Designing an antibody Fv against a VapC family toxin

The target is a VapC family toxin from a type II toxin-antitoxin system of Spirosomataceae. Its binding site spans helices, strands and loops, and mixes charged, polar and hydrophobic side chains.

Target sequence: MILDTNVYLKFCFEPSEKLEQLISQNALFAPSLLRFEVVNILRKYHFFKNVSLELVQAYEKNVFELIEAFVPDDELFTTAKELSFHLNHPIYDCLFLALALETSDIFATYDQKLSVKAASLNIATIDLNDL

Starting Fv: VH: QVQLVQSGAEVKKPGASVKVSCKASGYTFRDLKISWVRQAPGQGLEWMGVIWPFGKTNYAQKLQGRVTMTTDTSTSTAYMELRSLRSDDTAVYYCARRTQQGLDVWGQGTTVTVSS VL: DIQMTQSPSSLSASVGDRVTITCRASEDINKVLSWYQQKPGKAPKLLIYAASSLQTGVPSRFSGSGSGTDFTLTISSLQPEDFATYYCQQQLYGTTFGQGTKLEIK

Predicted structure:
């Protein structure tokens, strides 16, 4: 299963039993870019939401422990670039879509626009707002 | 193209164990996800579990504690072991490739007969 | 685990009939549902995935619909080769098959 970065962070800050059930029943894979996005978002929480460095480090560790394997961005780049121009969508999100295509995995997100675009590519997609 | 070839038929006594192999060919990086499904004579399909790349497993609750699924990546082979066999474990055992599209490639099946 | 309930358990129909088989999940499974056809002595064959998508090589008389908990397989004009047992399957929360529907041709 492929989750976008926002899903992992929402799980850390606002855990839910349904999301936990979904995560436990599936193996999670992510582009290596995820690590940079997670750290950048947690940096914003530290400086703008007063989250301690200790808690930032714990959340980072928890997110990375959920992930079975990271896929190098270079392996996804050509496909992600093609998807970005095809969909008129940021390449960073398209790395996640490229991974979903390569692994034949379900893509899950809270972003309704991204969900519709993923479905147009015949990626099995879950809008997590509907759960 | 993925092809799945299973080990041959087995006859076992109650209380024994069985280990069925499933050799995959034509798979690509990260798409080797193997589900195991069994079917008792005259009965429906029963899912047993799945193994993902790198070895994460999810087992049917009914079989938890009796089943173990493993892979050997060097031989592209998945294994399913069922322990403490009973007569109601008599079935055809299938391996199948799991994708977002369901179980799209199936092995030929392995008949396991458990008799006293 | 999620329960998958098919209806009917068996049915008989004539060539050319429209046949409908239903599948109900005990919990919301979105569209992560597949349909299989199995003939005696053979492994199952995938027909429909993602509730409504037709697998390659499957005749267009087969169609699927539904989302959430209620799903339907339809054969628009029954052919003699459609004698088989049909299974629904979810794979969002583990994997569960329905109990099967045996279709007999009159």

Binder residues are marked VH or VL and numbered sequentially along each chain, not by an antibody scheme. All structures and binding changes here are computed predictions, unconfirmed by measurement. Each mutant is built on and compared with the current lead, which is initially the starting Fv.

Problem: Are VL Asp28Asn and VL Tyr93Phe, together, bad news for predicted binding?

Solution: No, predicted binding rises, and this mutant becomes the current lead. In CDR-L1, VL Asp28 only grazes target Asp130, whereas Asn hydrogen-bonds to its backbone, plausibly helped by the removal of like-charge repulsion. In CDR-L3, VL Phe93 keeps the tyrosine's packing on target Gln21 and Leu22 and adds Lys18. Either substitution could be responsible.

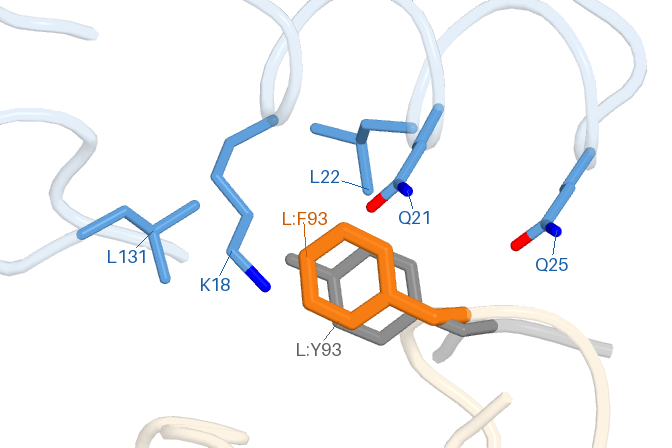
VL Tyr93Phe near target Lys18, Gln21 and Leu22, with the old side chain gray, the new one orange and target residues blue. The close-ups each come from a single predicted structure, whose polar contacts are dashed; only those that persist from model to model count as bonds in the text.

Problem: What verdict describes the predicted effect of VL Asn28Arg with VL Tyr49Arg?

Solution: Decline. VL Arg28 preserves the hydrogen bond to the target Asp130 backbone. Framework residue VL Tyr49 brushes target Asn122, while Arg there finds no stable partner, and VH Thr99 loses its packing on target Ser104. These modest changes do not show which arginine is costly.

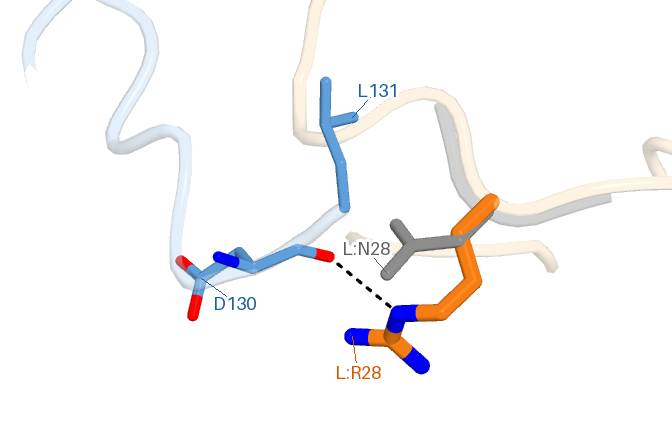
VL Asn28Arg beside target Asp130 and Leu131.

Problem: Would ordering VL Leu92Asn with VL Phe93Tyr be expected to give a better binder?

Solution: No, a far worse one is predicted. In the current lead, VL Leu92 lies against target Leu22 and Ile126, with VL Phe93 also on Leu22. The mutant cannot be placed reliably on the target, so its contacts are unknown. Since the starting Fv accommodates VL Tyr93, suspicion falls on polar Asn facing a hydrophobic patch, though it is not tested alone.

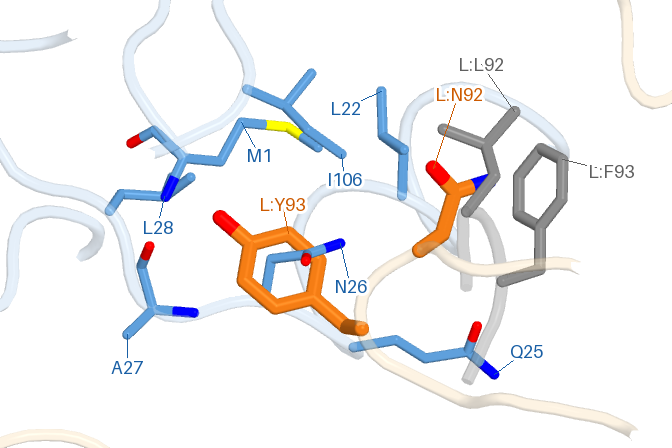
VL Leu92Asn and VL Phe93Tyr overlaid on the current lead's pose, near target Leu22, Gln25 and Asn26.

Problem: Is it fair to say that VH Lys33Leu outperforms the current lead in modelled binding?

Solution: No, it underperforms. VH Lys33, in CDR-H1, forms a salt bridge with target Asp105 and hydrogen-bonds to the backbone of target Thr103 and Ser104. Leucine has neither the charge nor a side-chain donor and makes no lasting contact. New packing by VH Phe29 and VH Trp52 apparently cannot compensate.

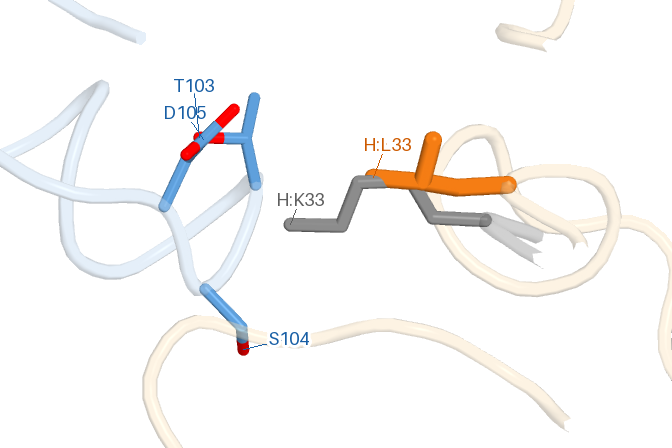
VH Lys33Leu beside target Thr103, Ser104 and Asp105.

Problem: Is VH Arg98Ile predicted to bind more strongly or more weakly than the current lead?

Solution: More weakly. VH Arg98, in CDR-H3, hydrogen-bonds to target Asn26, which the short, nonpolar Ile side chain cannot do. VH Lys33 also loses its hydrogen bonds to the target backbone, suggesting that the arginine helps hold neighboring contacts in place.

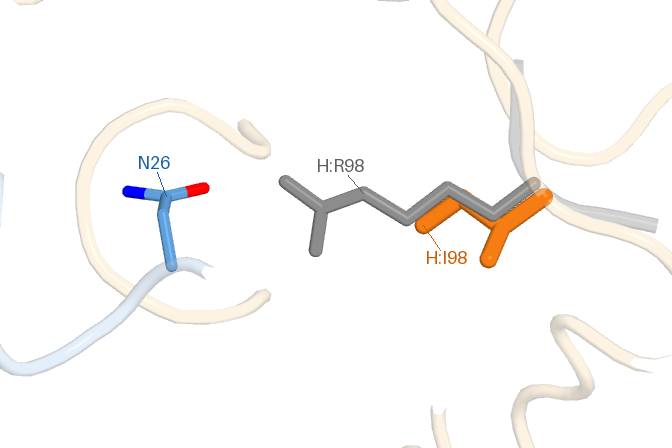
VH Arg98Ile near target Asn26.

Problem: Does VL Glu27Ser spell trouble for predicted binding?

Solution: No, the news is neutral, and the current lead stays. VL Glu27, in CDR-L1, forms a salt bridge with target Lys18, which Ser scarcely reaches. Exposed salt bridges often contribute little because water competes for both charges, and that may apply here.

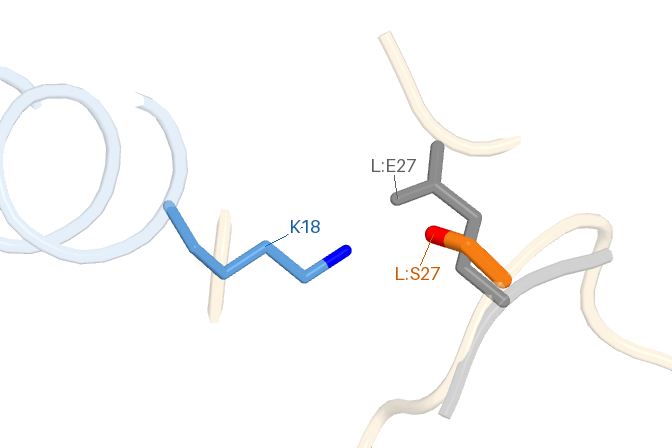
VL Glu27Ser near target Lys18.

Problem: What change in binding is predicted for VL Glu27Met?

Solution: None. Met replaces the salt bridge with packing against target Lys18, while VL Phe93 loses its own contact with that lysine. With acidic, small polar and hydrophobic residues faring alike, this position appears permissive. VL Glu27 stays.

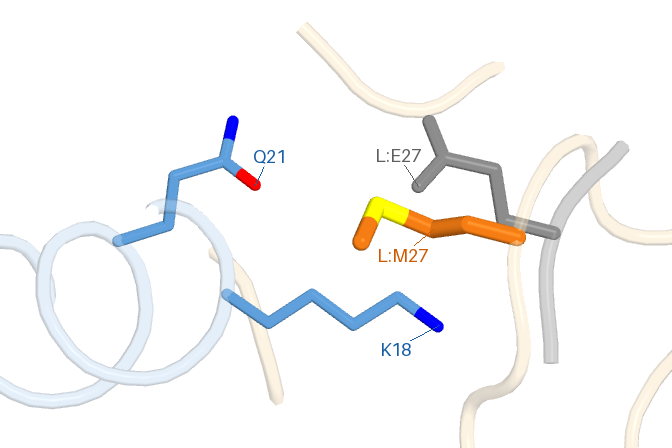
VL Glu27Met near target Lys18 and Gln21.

Problem: Should I expect a better binder if I order VH Lys33Arg with VH Pro53His?

Solution: No, expect a much worse one. VH Arg33 retains the bridge to target Asp105 and the bond to the Thr103 backbone, but loses the bond to Ser104. In CDR-H2, VH Pro53 lightly touches target Phe29 and Glu68; His makes no steady contact, and neighboring VH Phe54 loses target Ala69. Arginine may fit poorly, or removing proline may loosen the loop, but the pair cannot be separated.

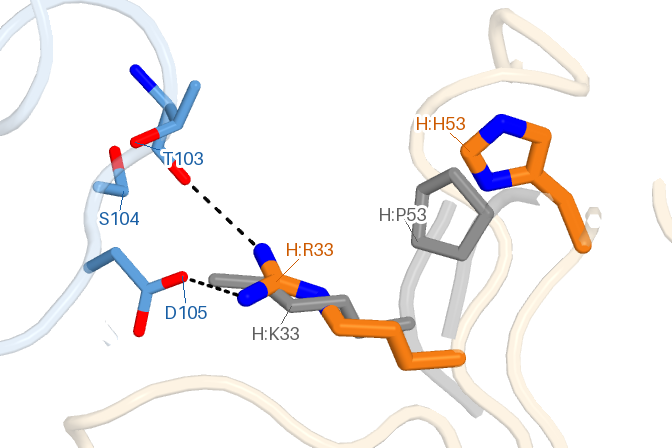
VH Lys33Arg and VH Pro53His, with target Thr103, Ser104 and Asp105.

Problem: Is it accurate to say that VH Gln101Phe is predicted to outperform the current lead?

Solution: Yes, it does so in the prediction and becomes the current lead. VH Gln101, in CDR-H3, just skims target Asn122, and Phe skims both Asn122 and Ala124. The ring may cover a little nonpolar surface, but such light contacts do not really explain the gain.

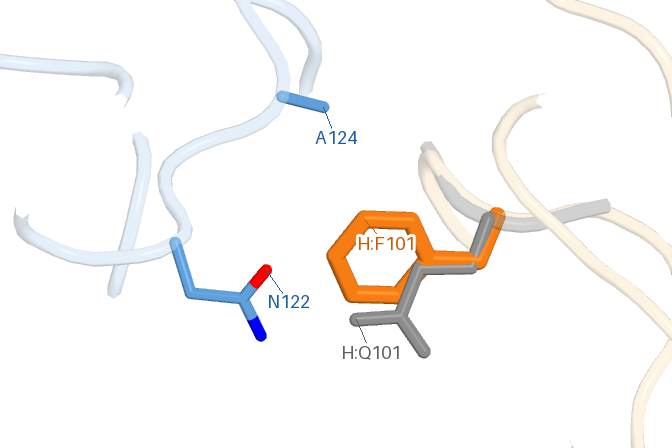
VH Gln101Phe near target Asn122 and Ala124.

Problem: Is VH Phe54Gly with VL Phe93Ile a stronger or weaker binder in the model?

Solution: Neither; it is about level and is not carried forward. Glycine gives up the ring's packing on target Phe29, Glu68 and Ala69, although VH Trp52 now reaches target Phe29. VL Ile93 keeps target Lys18, Gln21 and Leu22 and adds Gln25, while VL Gly94 loses its hydrogen bond to that glutamine. Gains may offset losses, so neither substitution is shown to be neutral alone.

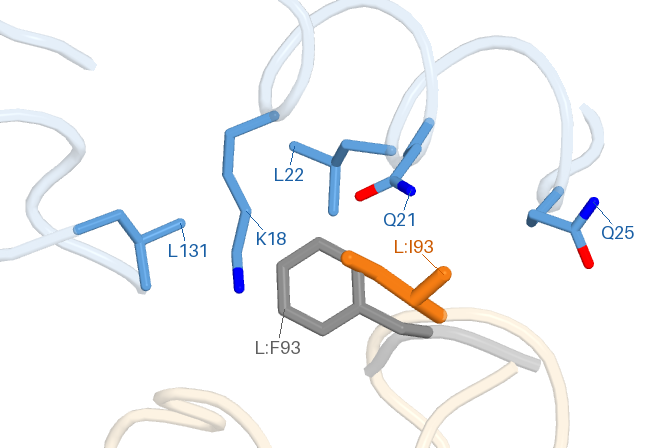
VL Phe93Ile among target Lys18, Gln21, Leu22 and Gln25.

Problem: Is VH Asp31Ser with VH Phe54Tyr bad news for modelled binding?

Solution: No, modelled binding improves, making this the current lead. VH Ser31, in CDR-H1, remains only lightly in touch with target Glu102 and Thr103, now also Ser104, but removes a negative charge near that glutamate. VH Tyr54 preserves the packing on target Phe29, Glu68 and Ala69. VH Arg30 gains packing on target Glu102, and VH Trp52 on target Phe29. Reduced repulsion is plausible, but neither substitution can take sole credit.

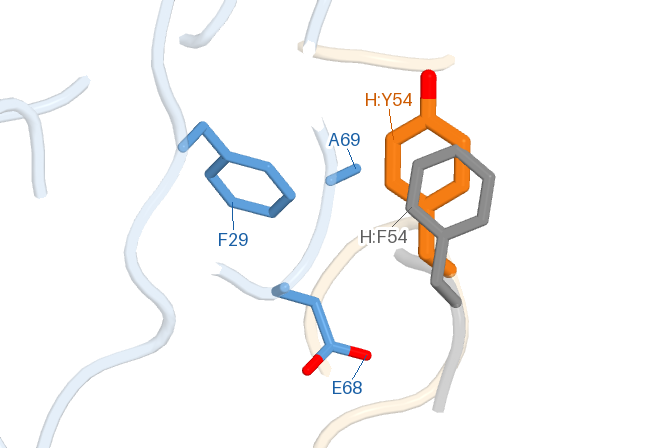
VH Phe54Tyr against target Phe29, Glu68 and Ala69.

Problem: Which verdict sums up the binding prediction for VH Arg98Lys with VH Thr99Val?

Solution: Decline. VH Lys98 keeps the charge but loses the hydrogen bond to target Asn26, and VH Val99 hardly meets target Ser104, which Thr packs against. Together with the VH Arg98Ile mutant, this suggests that arginine's reach and hydrogen bonding matter, though valine may share the blame.

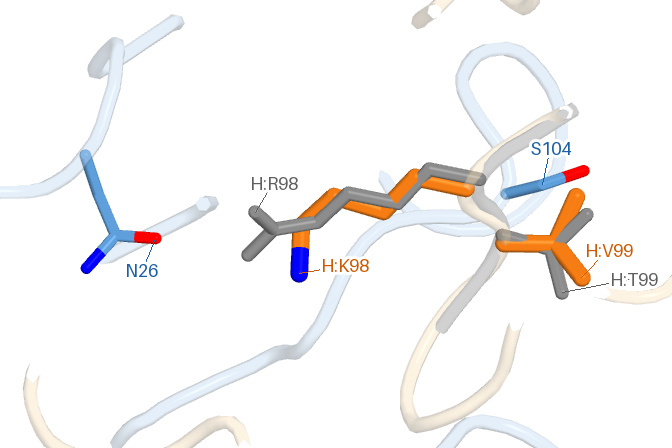
VH Arg98Lys and VH Thr99Val near target Asn26 and Ser104.

Problem: Would ordering VL Asn28Thr with VL Leu92Lys get me a better predicted binder?

Solution: No, a worse one. VL Thr28 loses the hydrogen bond to the target Asp130 backbone. VL Lys92 still contacts target Ile126 but no longer Leu22, and VH Arg98 lets go of target Asn26. A charge probably suits this hydrophobic patch poorly, although both substitutions remove contacts.

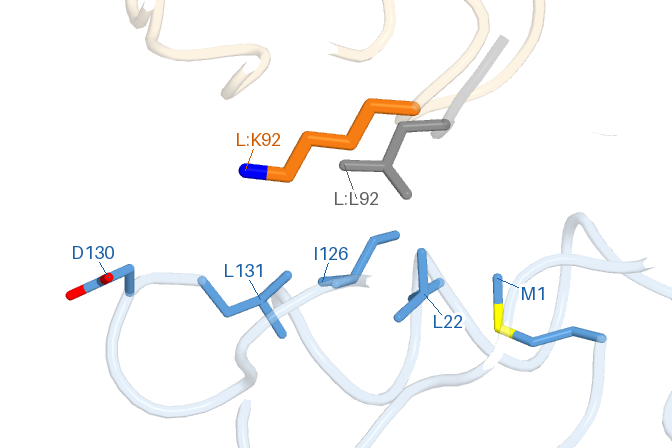
VL Leu92Lys near target Leu22 and Ile126.

Problem: Can we say that VH Asn58Phe beats the current lead in computed binding?

Solution: No, the two are on par, and VH Asn58 stays. This CDR-H2 residue hydrogen-bonds to the target Gln25 backbone, whereas Phe rests on Gln25, Asn26 and Ala27. Meanwhile VH Trp52 and VH Lys56 lose their contacts with target Asn26, so the new packing seems merely to replace what it displaces.

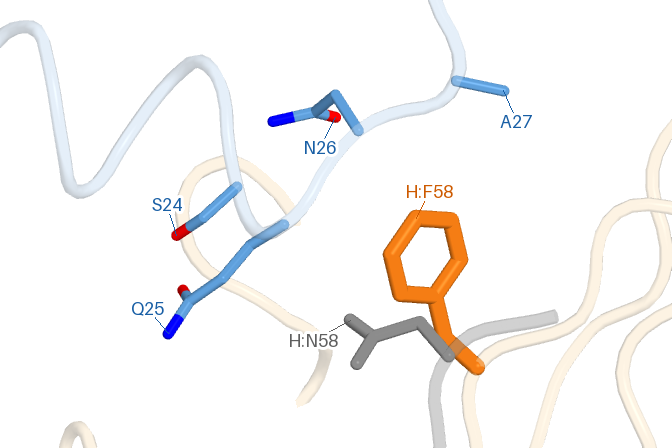
VH Asn58Phe beside target Gln25, Asn26 and Ala27.

Problem: Does VH Gln100Gly strengthen or weaken predicted binding?

Solution: Neither, and the current lead stands. This CDR-H3 position loses its packing on target Ser104, Asp105, Ile106 and Ala124, yet its backbone still hydrogen-bonds to the backbone of Ser104. That bond needs no side chain, and new packing by VH Ser31, VH Lys33 and VH Phe101 may make up the difference.

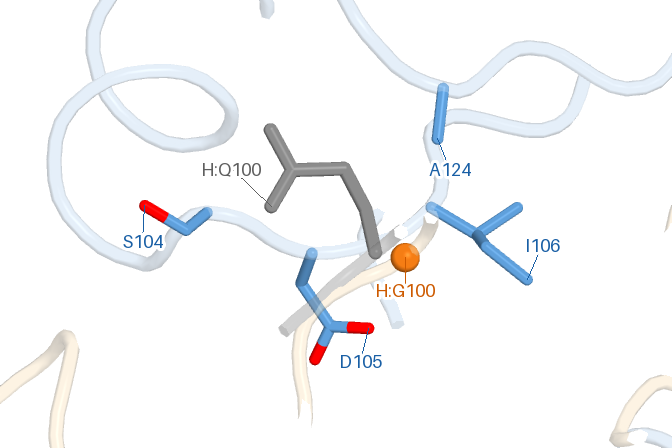
VH Gln100Gly near target Ser104, Asp105, Ile106 and Ala124.

Problem: Is VH Lys56Val bad news for predicted binding?

Solution: Yes, predicted binding suffers badly. VH Lys56, in CDR-H2, hydrogen-bonds to the target Asn26 backbone and lies along Asn26, Ala27 and Glu68. Valine contacts target Phe29 and Glu68 but cannot supply that bond. VH Arg98 also loses target Asn26, and VH Arg30 loses its packing on target Val71 and Glu102. Because the VH Asn58Phe mutant tolerates losing the same lysine bond, this wider disruption probably contributes to the large drop.

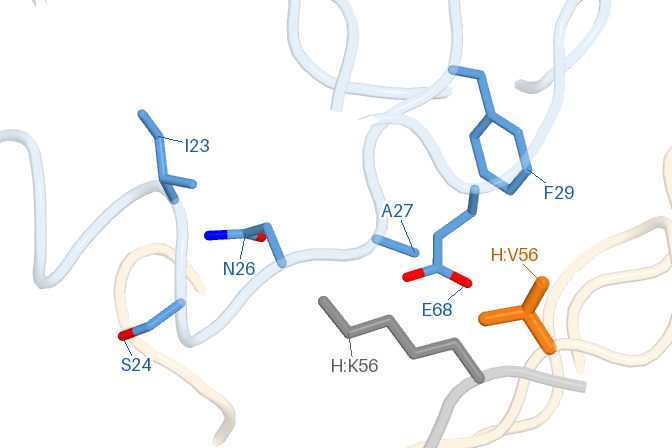
VH Lys56Val near target Asn26, Ala27, Phe29 and Glu68.

The best design overall combines VH Asp31Ser, VH Phe54Tyr, VH Gln101Phe, VL Asp28Asn and VL Tyr93Phe. It is predicted to bind far better than the starting Fv, with a confidently modelled interface.

Final Fv: VH: QVQLVQSGAEVKKPGASVKVSCKASGYTFRSLKISWVRQAPGQGLEWMGVIWPYGKTNYAQKLQGRVTMTTDTSTSTAYMELRSLRSDDTAVYYCARRTQFGLDVWGQGTTVTVSS VL: DIQMTQSPSSLSASVGDRVTITCRASENINKVLSWYQQKPGKAPKLLIYAASSLQTGVPSRFSGSGSGTDFTLTISSLQPEDFATYYCQQQLFGTTFGQGTKLEIK

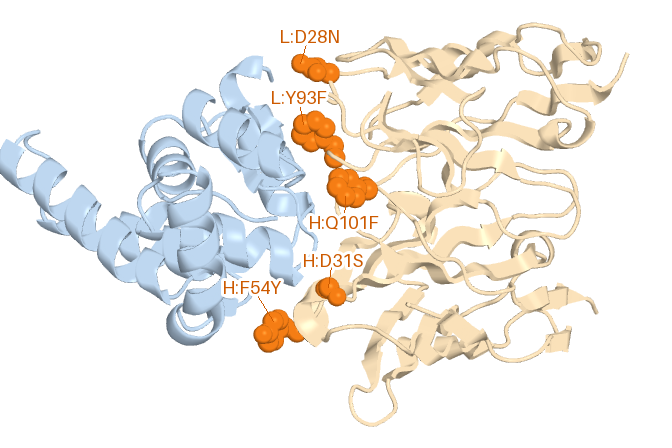
The final complex, with the target pale blue, the binder pale orange and side chains that differ from the start as orange spheres.

The predictions favor long, basic side chains at three positions: VH Lys33 for target Asp105 and the adjoining backbone, and VH Lys56 and VH Arg98 around target Asn26. VH Arg30 also bridges to target Glu75 and Glu102, though it is never varied. The favored hydrophobic contacts are VL Leu92 on target Leu22 and Ile126, VL Phe93 on the Lys18 to Leu22 helix, and VH Phe101, which settles on target Ala124 in the final model. VH Trp52 and VH Tyr54 cover target Phe29.

Neutral VL Asn28 and VH Ser31 appear preferable to aspartates beside the target's acidic residues, although each arrives with a second substitution. VL Glu27, VH Asn58 and VH Gln100 tolerate the replacements tried, without predicted gain. The predictions argue against aliphatic replacements for VH Lys33, Lys56 or Arg98 and, less certainly, against polar residues in place of VL Leu92 or assuming that lysine and arginine are interchangeable.